The target was a LAGLIDADG homing endonuclease domain-containing protein from the Patescibacteria group, possibly represented here by a single domain. Its site comprised several helices and adjoining loops, with both nonpolar and charged side chains. The binder was a 121-residue nanobody. All structures and binding outcomes were computed, not measured.

Target sequence: MVSADYIVGLTDGEGCFYVNLRPDATPRSKQSAVETHFYLKLRDDHLDLLKEVKEAFGCGAIYYQKERRQNHSPCYRFGINSQKDVQEVLIPFFEEHPLRGPKQVSFLLFKQIAKMVFTKEHLTSEGLEKIRRLKLTMNHRARPVREIRSPGGNVTKP

Starting nanobody sequence: EVQLVESGGGLVQAGGSLRLSCAASGRTDIINIAGWFRQAPGKERTFVARINLILGSTYYADSVKGRFTISRDNAKNTVYLQMNSLKPEDTAIYYCAAGRRAPSESDYDYWGQGTQVTVSS

Backbone model:
Amino acid sequence: MVSADYIVGLTDGEGCFYVNLRPDATPRSKQSAVETHFYLKLRDDHLDLLKEVKEAFGCGAIYYQKERRQNHSPCYRFGINSQKDVQEVLIPFFEEHPLRGPKQVSFLLFKQIAKMVFTKEHLTSEGLEKIRRLKLTMNHRARPVREIRSPGGNVTKP
Amino acid sequence: EVQLVESGGGLVQAGGSLRLSCAASGRTDIINIAGWFRQAPGKERTFVARINLILGSTYYADSVKGRFTISRDNAKNTVYLQMNSLKPEDTAIYYCAAGRRAPSESDYDYWGQGTQVTVSS
């Protein structure tokens, strides 16, 4: 059975904190317009490892990711996708066991967005717009920030 | 397959403390999460606290955060709820629950019979 420190190390290398803003969001559908996900994607010979991670968290699902593009190997993806599991399992775990690499900043932005969703702040125009700005900050983190911003390189500005 | 027995309830004055225990027996290898729920008279059962028995991480209802602490003793297959700064609104039957998966209420397959906590002013 994997330990907490093992999951932190695996996430530093292979984890993803992902926020999806659905393009068809309307005022009536605001709650469903913001999705928060945690993924670990590993080659298909790591299925048993992902089963241990799922067992340890006690939630989430494992998906087979068939790849049709050239030069892409098939993978398994462990995901924590429900807002309840993200808020009640995932976030408390990484608050108690912080990441050690650059994904710690990604986690903090993700946590801020997830808490806004949990408190229903995303149902207001002001809250949803703040989430959009935080997501843009996350996207600049995924791109070379220094190509877009000054050399000062602040990681995020929540 | 799993039996849960609560103990430690009783009558306490407001501001006081109690420690509840939940002893698990039987197939304890099939449970990965344990928690406490409570039910006040005439009200629905509500979540109090939960602990991941593998990773040790915890989660609390807002109404008890900072006053209650959930913990475990893996050697004794026992989960505890330390309740401090008790208020009359904490008066309820407290139920221990356990299951394989967090955090959906439908994932708690095993429940104790409950222990009464009464907080007097």
């Amino acid at each position: 059975m994997v330990s907490a420190d093992y999951i932190v190390g695996l996430t530093d290398g292979e984890g993803c904190f992902y926020v999806n803003l659905r393009p068809d969001a309307t005022p009536r559908s605001k709650q469903s317009a913001v999705e928060t996900h945690f993924y670990l994607k590993l080659r298909d010979d790591h299925l048993d490892l992902l089963k241990e991670v799922k067992e340890a968290f006690g939630c989430g699902a494992i998906y087979y990711q068939k790849e049709r593009r050239q030069n892409h190997s098939p993978c398994y993806r462990f995901g924590i996708n429900s807002q309840k599991d993200v808020q009640e399992v995932l976030i408390p775990f990484f608050e108690e066991h912080p990441l050690r690499g650059p994904k710690q900043v990604s986690f903090l932005l993700f946590k801020q967005i997830a808490k806004m969703v949990f408190t229903k702040e995303h149902l207001t125009s002001e809250g949803l717009e703040k989430i959009r700005r935080l997501k843009l900050t996350m996207n600049h983190r995924a791109r070379p920030v220094r190509e877009i911003r000054s050399p000062g390189g602040n990681v995020t500005k929540p | 397959e799993v039996q849960l027995v609560e103990s430690g309830g009783g009558l306490v004055q407001a501001g006081g403390s109690l420690r509840l225990s939940c002893a698990a027996s039987g197939r304890t290898d099939i449970i990965n999460i344990a928690g406490w729920f409570r039910q006040a008279p005439g009200k629905e059962r509500t979540f109090v606290a939960r602990i991941n028995l593998i990773l040790g991480s915890t989660y609390y209802a807002d109404s008890v955060k900072g006053r209650f602490t959930i913990s475990r003793d893996n050697a004794k297959n026992t989960v505890y709820l330390q309740m401090n700064s008790l208020k009359p609104e904490d008066t309820a039957i407290y139920y221990c629950a356990a299951g394989r998966r967090a955090p959906s209420e439908s994932d708690y397959d095993y429940w104790g019979q409950g222990t009464q906590v009464t907080v007097s002013s």

Residues were numbered sequentially along each chain, not by an antibody scheme. Every change was made in the nanobody, and each step was compared with the template, the best design up to that point.

The first step put histidine in place of Tyr59, a CDR2 residue that lay against the target's Glu88. Predicted binding was far lower, and no reliable pose emerged. The smaller, more polar ring may have covered that surface less well.

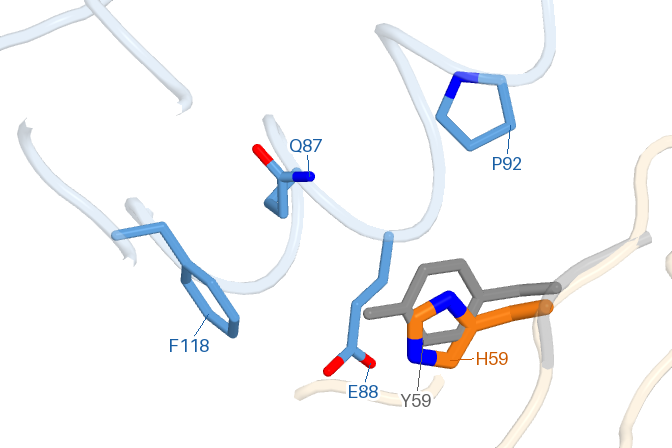
Histidine in place of Tyr59 near target Glu88 and Pro92, with the old side chain gray, the new one orange and target residues blue. Each close-up shows one of several predicted models, with close polar atoms joined by dashes; the text follows the consensus of the predictions, so the two can differ.

The second step put phenylalanine in place of Leu55 and glutamine in place of Ser57, both in CDR2. Leu55 had nestled among the target's Ile7, Ala56, Phe57 and Phe93, while Ser57 grazed Phe93 and Glu96. Computed affinity declined steeply, and the complex could not be modeled with confidence. Either larger side chain could have crowded the site.

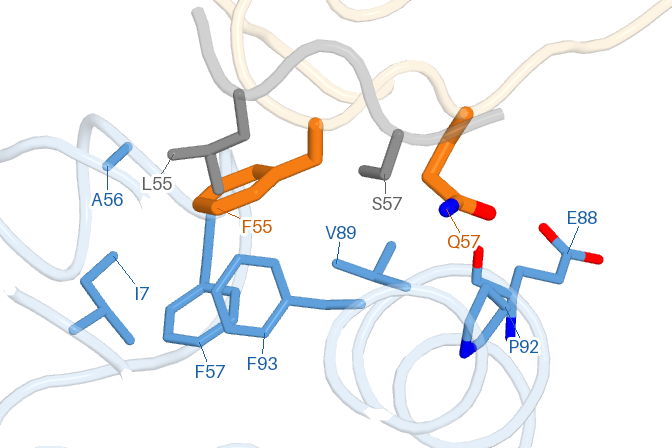
Phenylalanine in place of Leu55 and glutamine in place of Ser57, near target Ile7, Phe57 and Phe93.

Next came leucine in place of Arg100, which formed a salt bridge from CDR3 to the target's Glu55. The variant fell into a weaker predicted affinity class. Its pose was uncertain, but leucine could not have supplied the lost charge pairing.

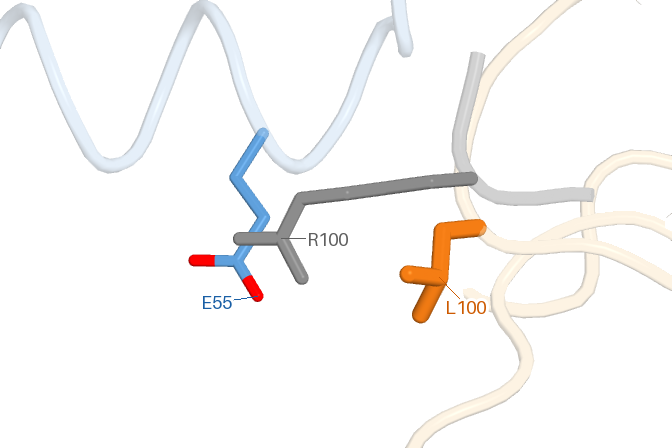
Leucine in place of Arg100, beside target Glu55.

The fourth step put glutamine in place of Ile54, a CDR2 residue resting on the target's Met1, Glu55 and Ala56. The modeled complex suggested tighter binding, and the variant became the template. Gln54 kept the Met1 and Ala56 contacts and hydrogen-bonded to the backbone of Val2. The nanobody's Asn32 traded its hydrogen bond to the Glu55 side chain for bonds to the backbone of Glu55 and Ala56, and the Leu55 backbone bonded to target His97. An amide apparently suited this spot because it could both pack and reach exposed backbone.

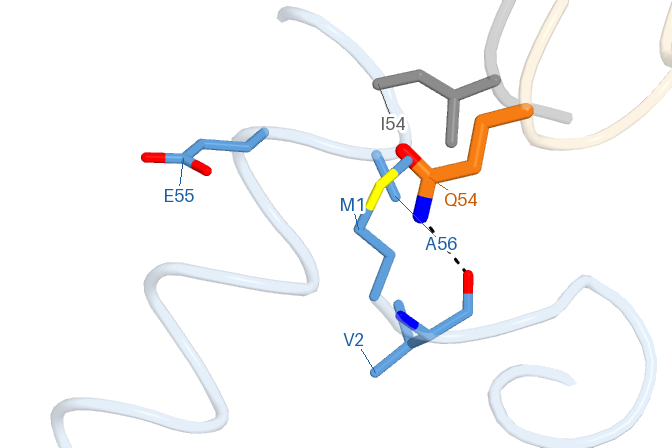
Glutamine in place of Ile54, with target Met1, Val2, Glu55 and Ala56.

The fifth step put lysine in place of Arg50 in CDR2 and glycine in place of Arg101 in CDR3. Arg50 had paired with the target's Glu88, and Arg101 brushed Gly58. According to the structural model, binding decreased sharply. Lys50 kept the salt bridge and Gly101 the faint touch, so the contacts did not explain the loss.

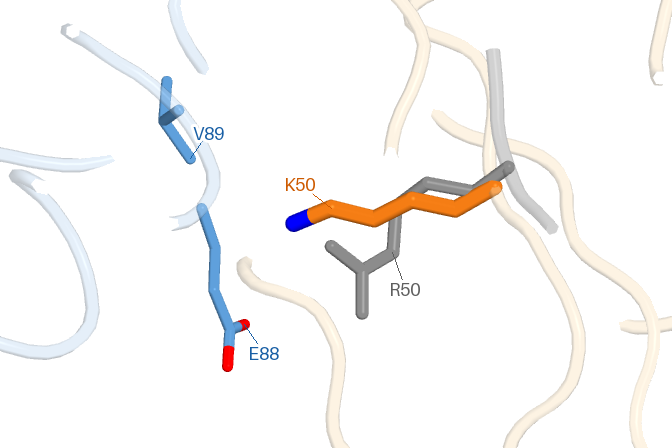
Lysine in place of Arg50, with target Glu88 and Val89.

Aspartate in place of Asn52 was then combined with asparagine in place of Ser57. Asn52 had hydrogen-bonded from CDR2 to the backbone of target Ala56, and Ser57 now sat against Phe93. Predicted binding was much lower, with no dependable pose. Aspartate cannot ordinarily donate a side-chain hydrogen bond, though added bulk at 57 may also have mattered.

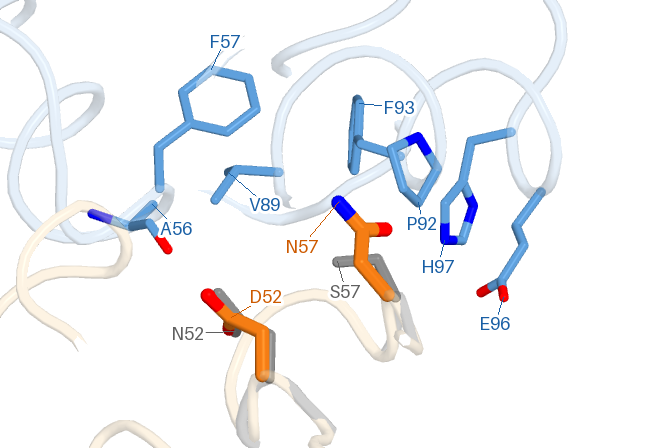
Aspartate in place of Asn52 and asparagine in place of Ser57, overlaid on the earlier pose near target Ala56 and Phe93.

The seventh step put serine in place of Pro103 and alanine in place of Asp109, both in CDR3. Pro103 had skimmed the target's Lys84, Asp85 and Glu88, while Asp109 had no lasting contact. Computed affinity improved, and both changes were carried forward. Ser103 only grazed Lys84 and Asp85, and Ala109 made no steady contact, so the gain may have come from loop shape or overall charge.

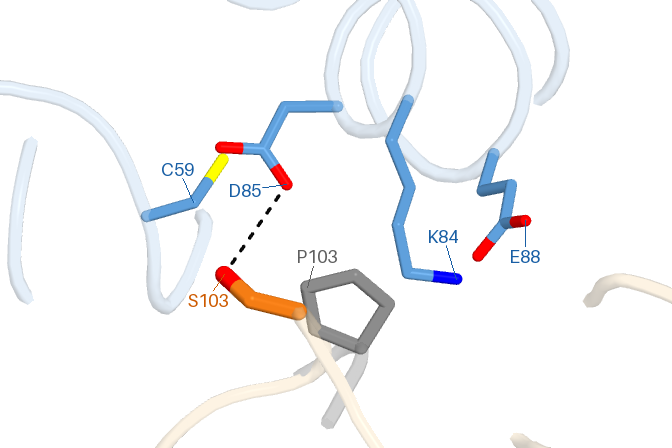
Serine in place of Pro103, with target Lys84, Asp85 and Glu88.

The eighth step put glutamine in place of Ser57, which lay on the target's Phe93, and aspartate in place of Ser103, which was close to Lys84 and Asp85. The predicted affinity class dropped greatly, and the nanobody had no trustworthy placement. Crowding at 57 or repulsion from the target's Asp85 could have been responsible.

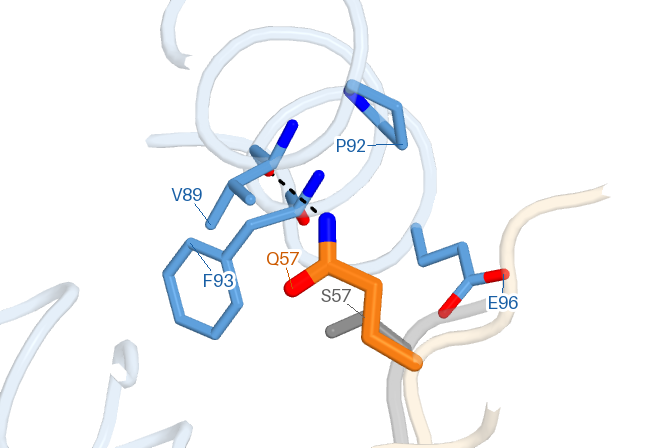
Glutamine in place of Ser57, near target Pro92, Phe93 and Glu96.

The ninth step restored isoleucine in place of Gln54 and proline in place of Ser103. Gln54 had engaged the target's Met1, Val2 and Ala56, and Ser103 lightly met Lys84 and Asp85. The modeled complex suggested looser binding. Ile54 regained Glu55 and Pro103 leaned on Lys84 and Glu88, but the hydrogen bonds from position 54 to Val2 and from Asn32 to Ala56 vanished. This was consistent with those backbone bonds outweighing the extra packing.

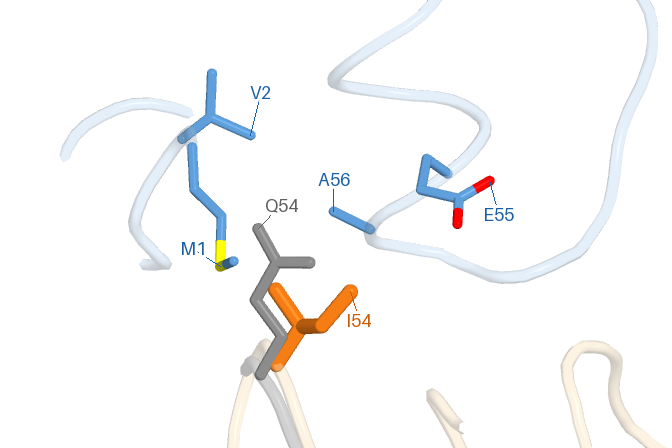
Isoleucine in place of Gln54, with target Met1, Val2, Glu55 and Ala56.

The tenth step put lysine in place of Arg50, the partner of target Glu88, and valine in place of Ser104, a CDR3 residue just reaching Lys84. According to the structural model, binding increased, and this variant became the template. Both residues kept their predecessors' contacts, and Asn32 lost its bond to Ala56, leaving the gain unexplained. Lysine was evidently tolerated at 50, which cast suspicion on Gly101 in the fifth step.

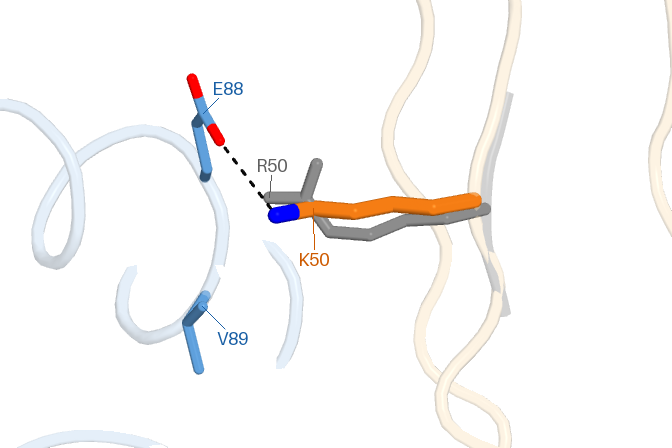
Lysine in place of Arg50, beside target Glu88 and Val89.

Threonine in place of Ser103 followed, together with serine in place of Val104. In this template, Ser103 hydrogen-bonded to the target's Asp85 and, through its own backbone, to Lys84, which Val104 brushed. Predicted binding was higher, and both changes were kept. Thr103 only skimmed Cys59, Lys84 and Asp85, and Ser104 stayed near Lys84. The nanobody's Asn32 recovered its bond to Ala56, while its Thr58 lost hydrogen bonds to Glu96. These mixed shifts offered no clear explanation.

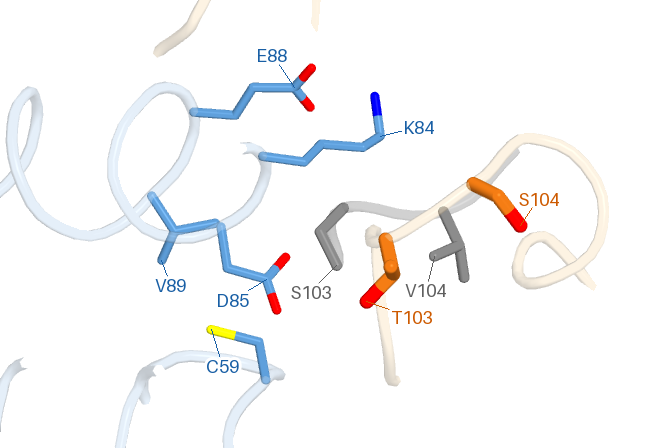
Threonine in place of Ser103 and serine in place of Val104, near target Cys59, Lys84 and Asp85.

The twelfth step put threonine in place of Leu55 and phenylalanine in place of Thr103. Leu55 had filled the space between the target's Ala4, Ile7, Ala56, Phe57 and Phe93, whereas Thr103 made only glancing contacts. Computed affinity declined heavily, and no pose was well defined. Threonine was probably too short and polar for that pocket, although the bulky ring at 103 could have contributed.

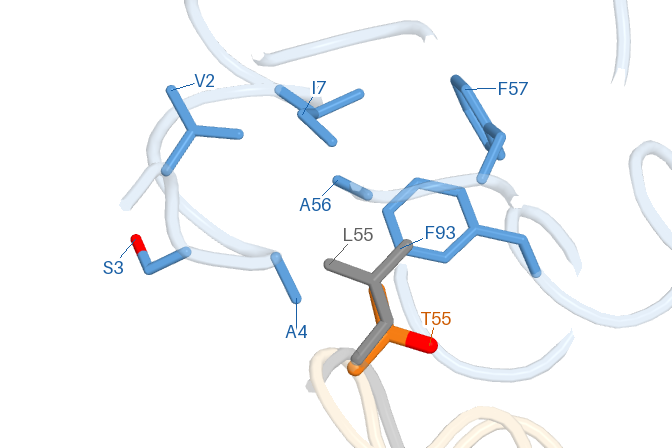
Threonine in place of Leu55, overlaid on the earlier pose among target Ala4, Ile7, Phe57 and Phe93.

The thirteenth step put aspartate in place of Ser57 and histidine in place of Tyr59, which had rested on the target's Phe93 and Glu88, respectively. The predicted affinity class was severely compromised, and the binding geometry was unresolved. His59 alone had already caused a large loss, and Asp57 may have added repulsion from the target's Glu96.

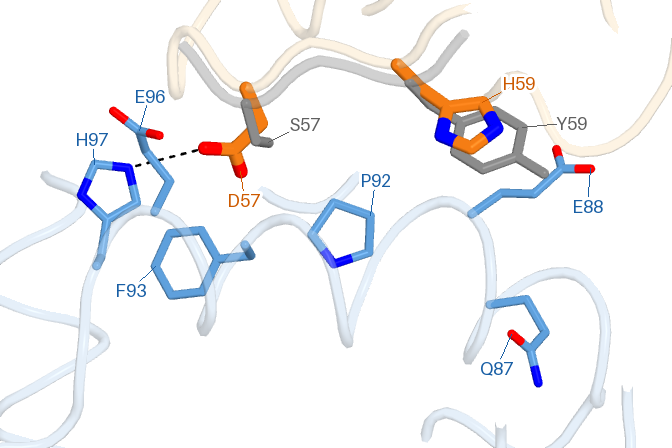
Aspartate in place of Ser57 and histidine in place of Tyr59, near target Glu88, Phe93 and Glu96.

Lysine in place of Ser57 was then paired with serine in place of Arg100, whose respective target partners had been Phe93 and Glu55. The modeled complex suggested much looser binding and lacked a convincing pose. Losing the salt bridge probably contributed, as with leucine at 100, and lysine may have been too long for position 57.

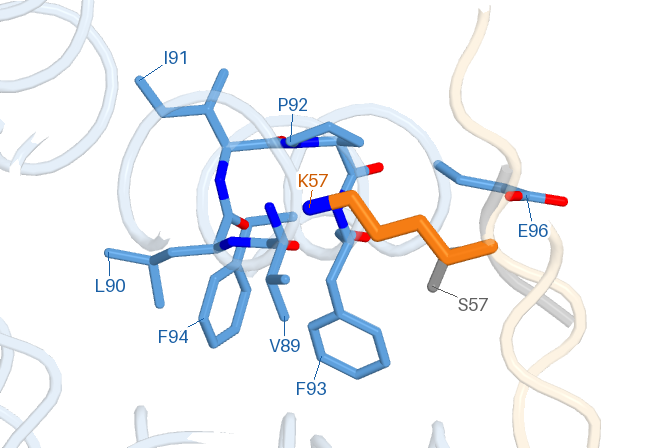
Lysine in place of Ser57, overlaid on the earlier pose near target Pro92, Phe93 and Glu96.

The fifteenth step put tyrosine in place of Asn32, which hydrogen-bonded from CDR1 to the backbone of target Glu55 and Ala56. According to the structural model, binding decreased. Tyr32 merely grazed Glu55 and the Arg100 salt bridge disappeared, although Thr58 regained its bonds to Glu96. The ring seemed to disrupt the polar network around the target's Glu55.

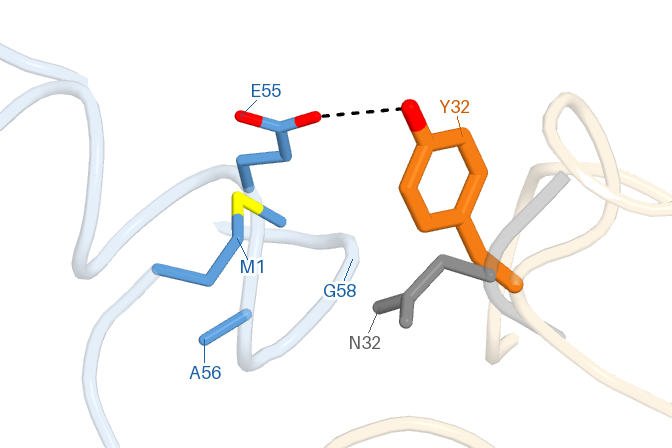
Tyrosine in place of Asn32, with target Glu55, Ala56 and Gly58.

The sixteenth step put proline in place of Leu55, the occupant of the pocket lined by the target's Ile7, Phe57 and Phe93. Predicted binding was far lower, and no credible pose remained. Proline probably underfilled the pocket and may have distorted CDR2.

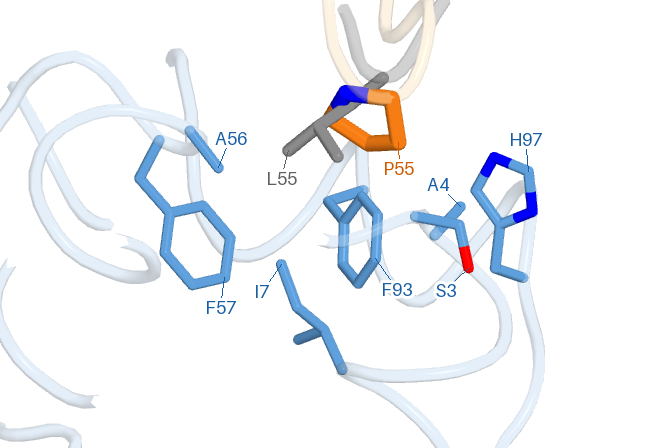
Proline in place of Leu55, overlaid on the earlier pose among target Ile7, Phe57 and Phe93.

The best design overall came from the eleventh step and differed from the start by Lys50, Gln54, Thr103 and Ala109. It was predicted to bind far better than the starting nanobody, with a confidently modeled interface.

Final nanobody sequence: EVQLVESGGGLVQAGGSLRLSCAASGRTDIINIAGWFRQAPGKERTFVAKINLQLGSTYYADSVKGRFTISRDNAKNTVYLQMNSLKPEDTAIYYCAAGRRATSESDYAYWGQGTQVTVSS

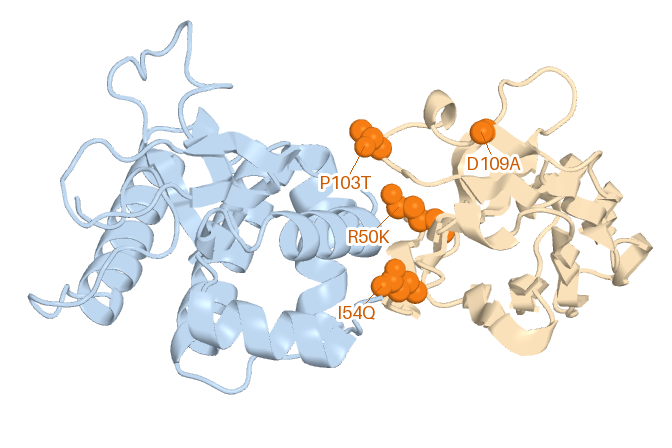
The final complex, with the target pale blue, the nanobody pale orange and side chains differing from the start as orange spheres.

Taken together, the predictions favored an interface centered on the nanobody's CDR2. They favored leucine at 55 in the target's nonpolar pocket, tyrosine at 59 against Glu88, and a small serine at 57 beside Phe93. Amides at 32, 52 and 54 bonded to target backbone at Glu55, Ala56 and Val2, while positive charges at 50 and 100 paired with Glu88 and Glu55. Small, uncharged polar residues suited the peripheral position 103. The predictions argued against proline at 55, histidine at 59, tyrosine at 32 and losing the charge at 100. Other replacements of Leu55, larger residues at 57, aspartate at 52 and glycine at 101 also looked unfavorable, although these were tried only alongside other changes.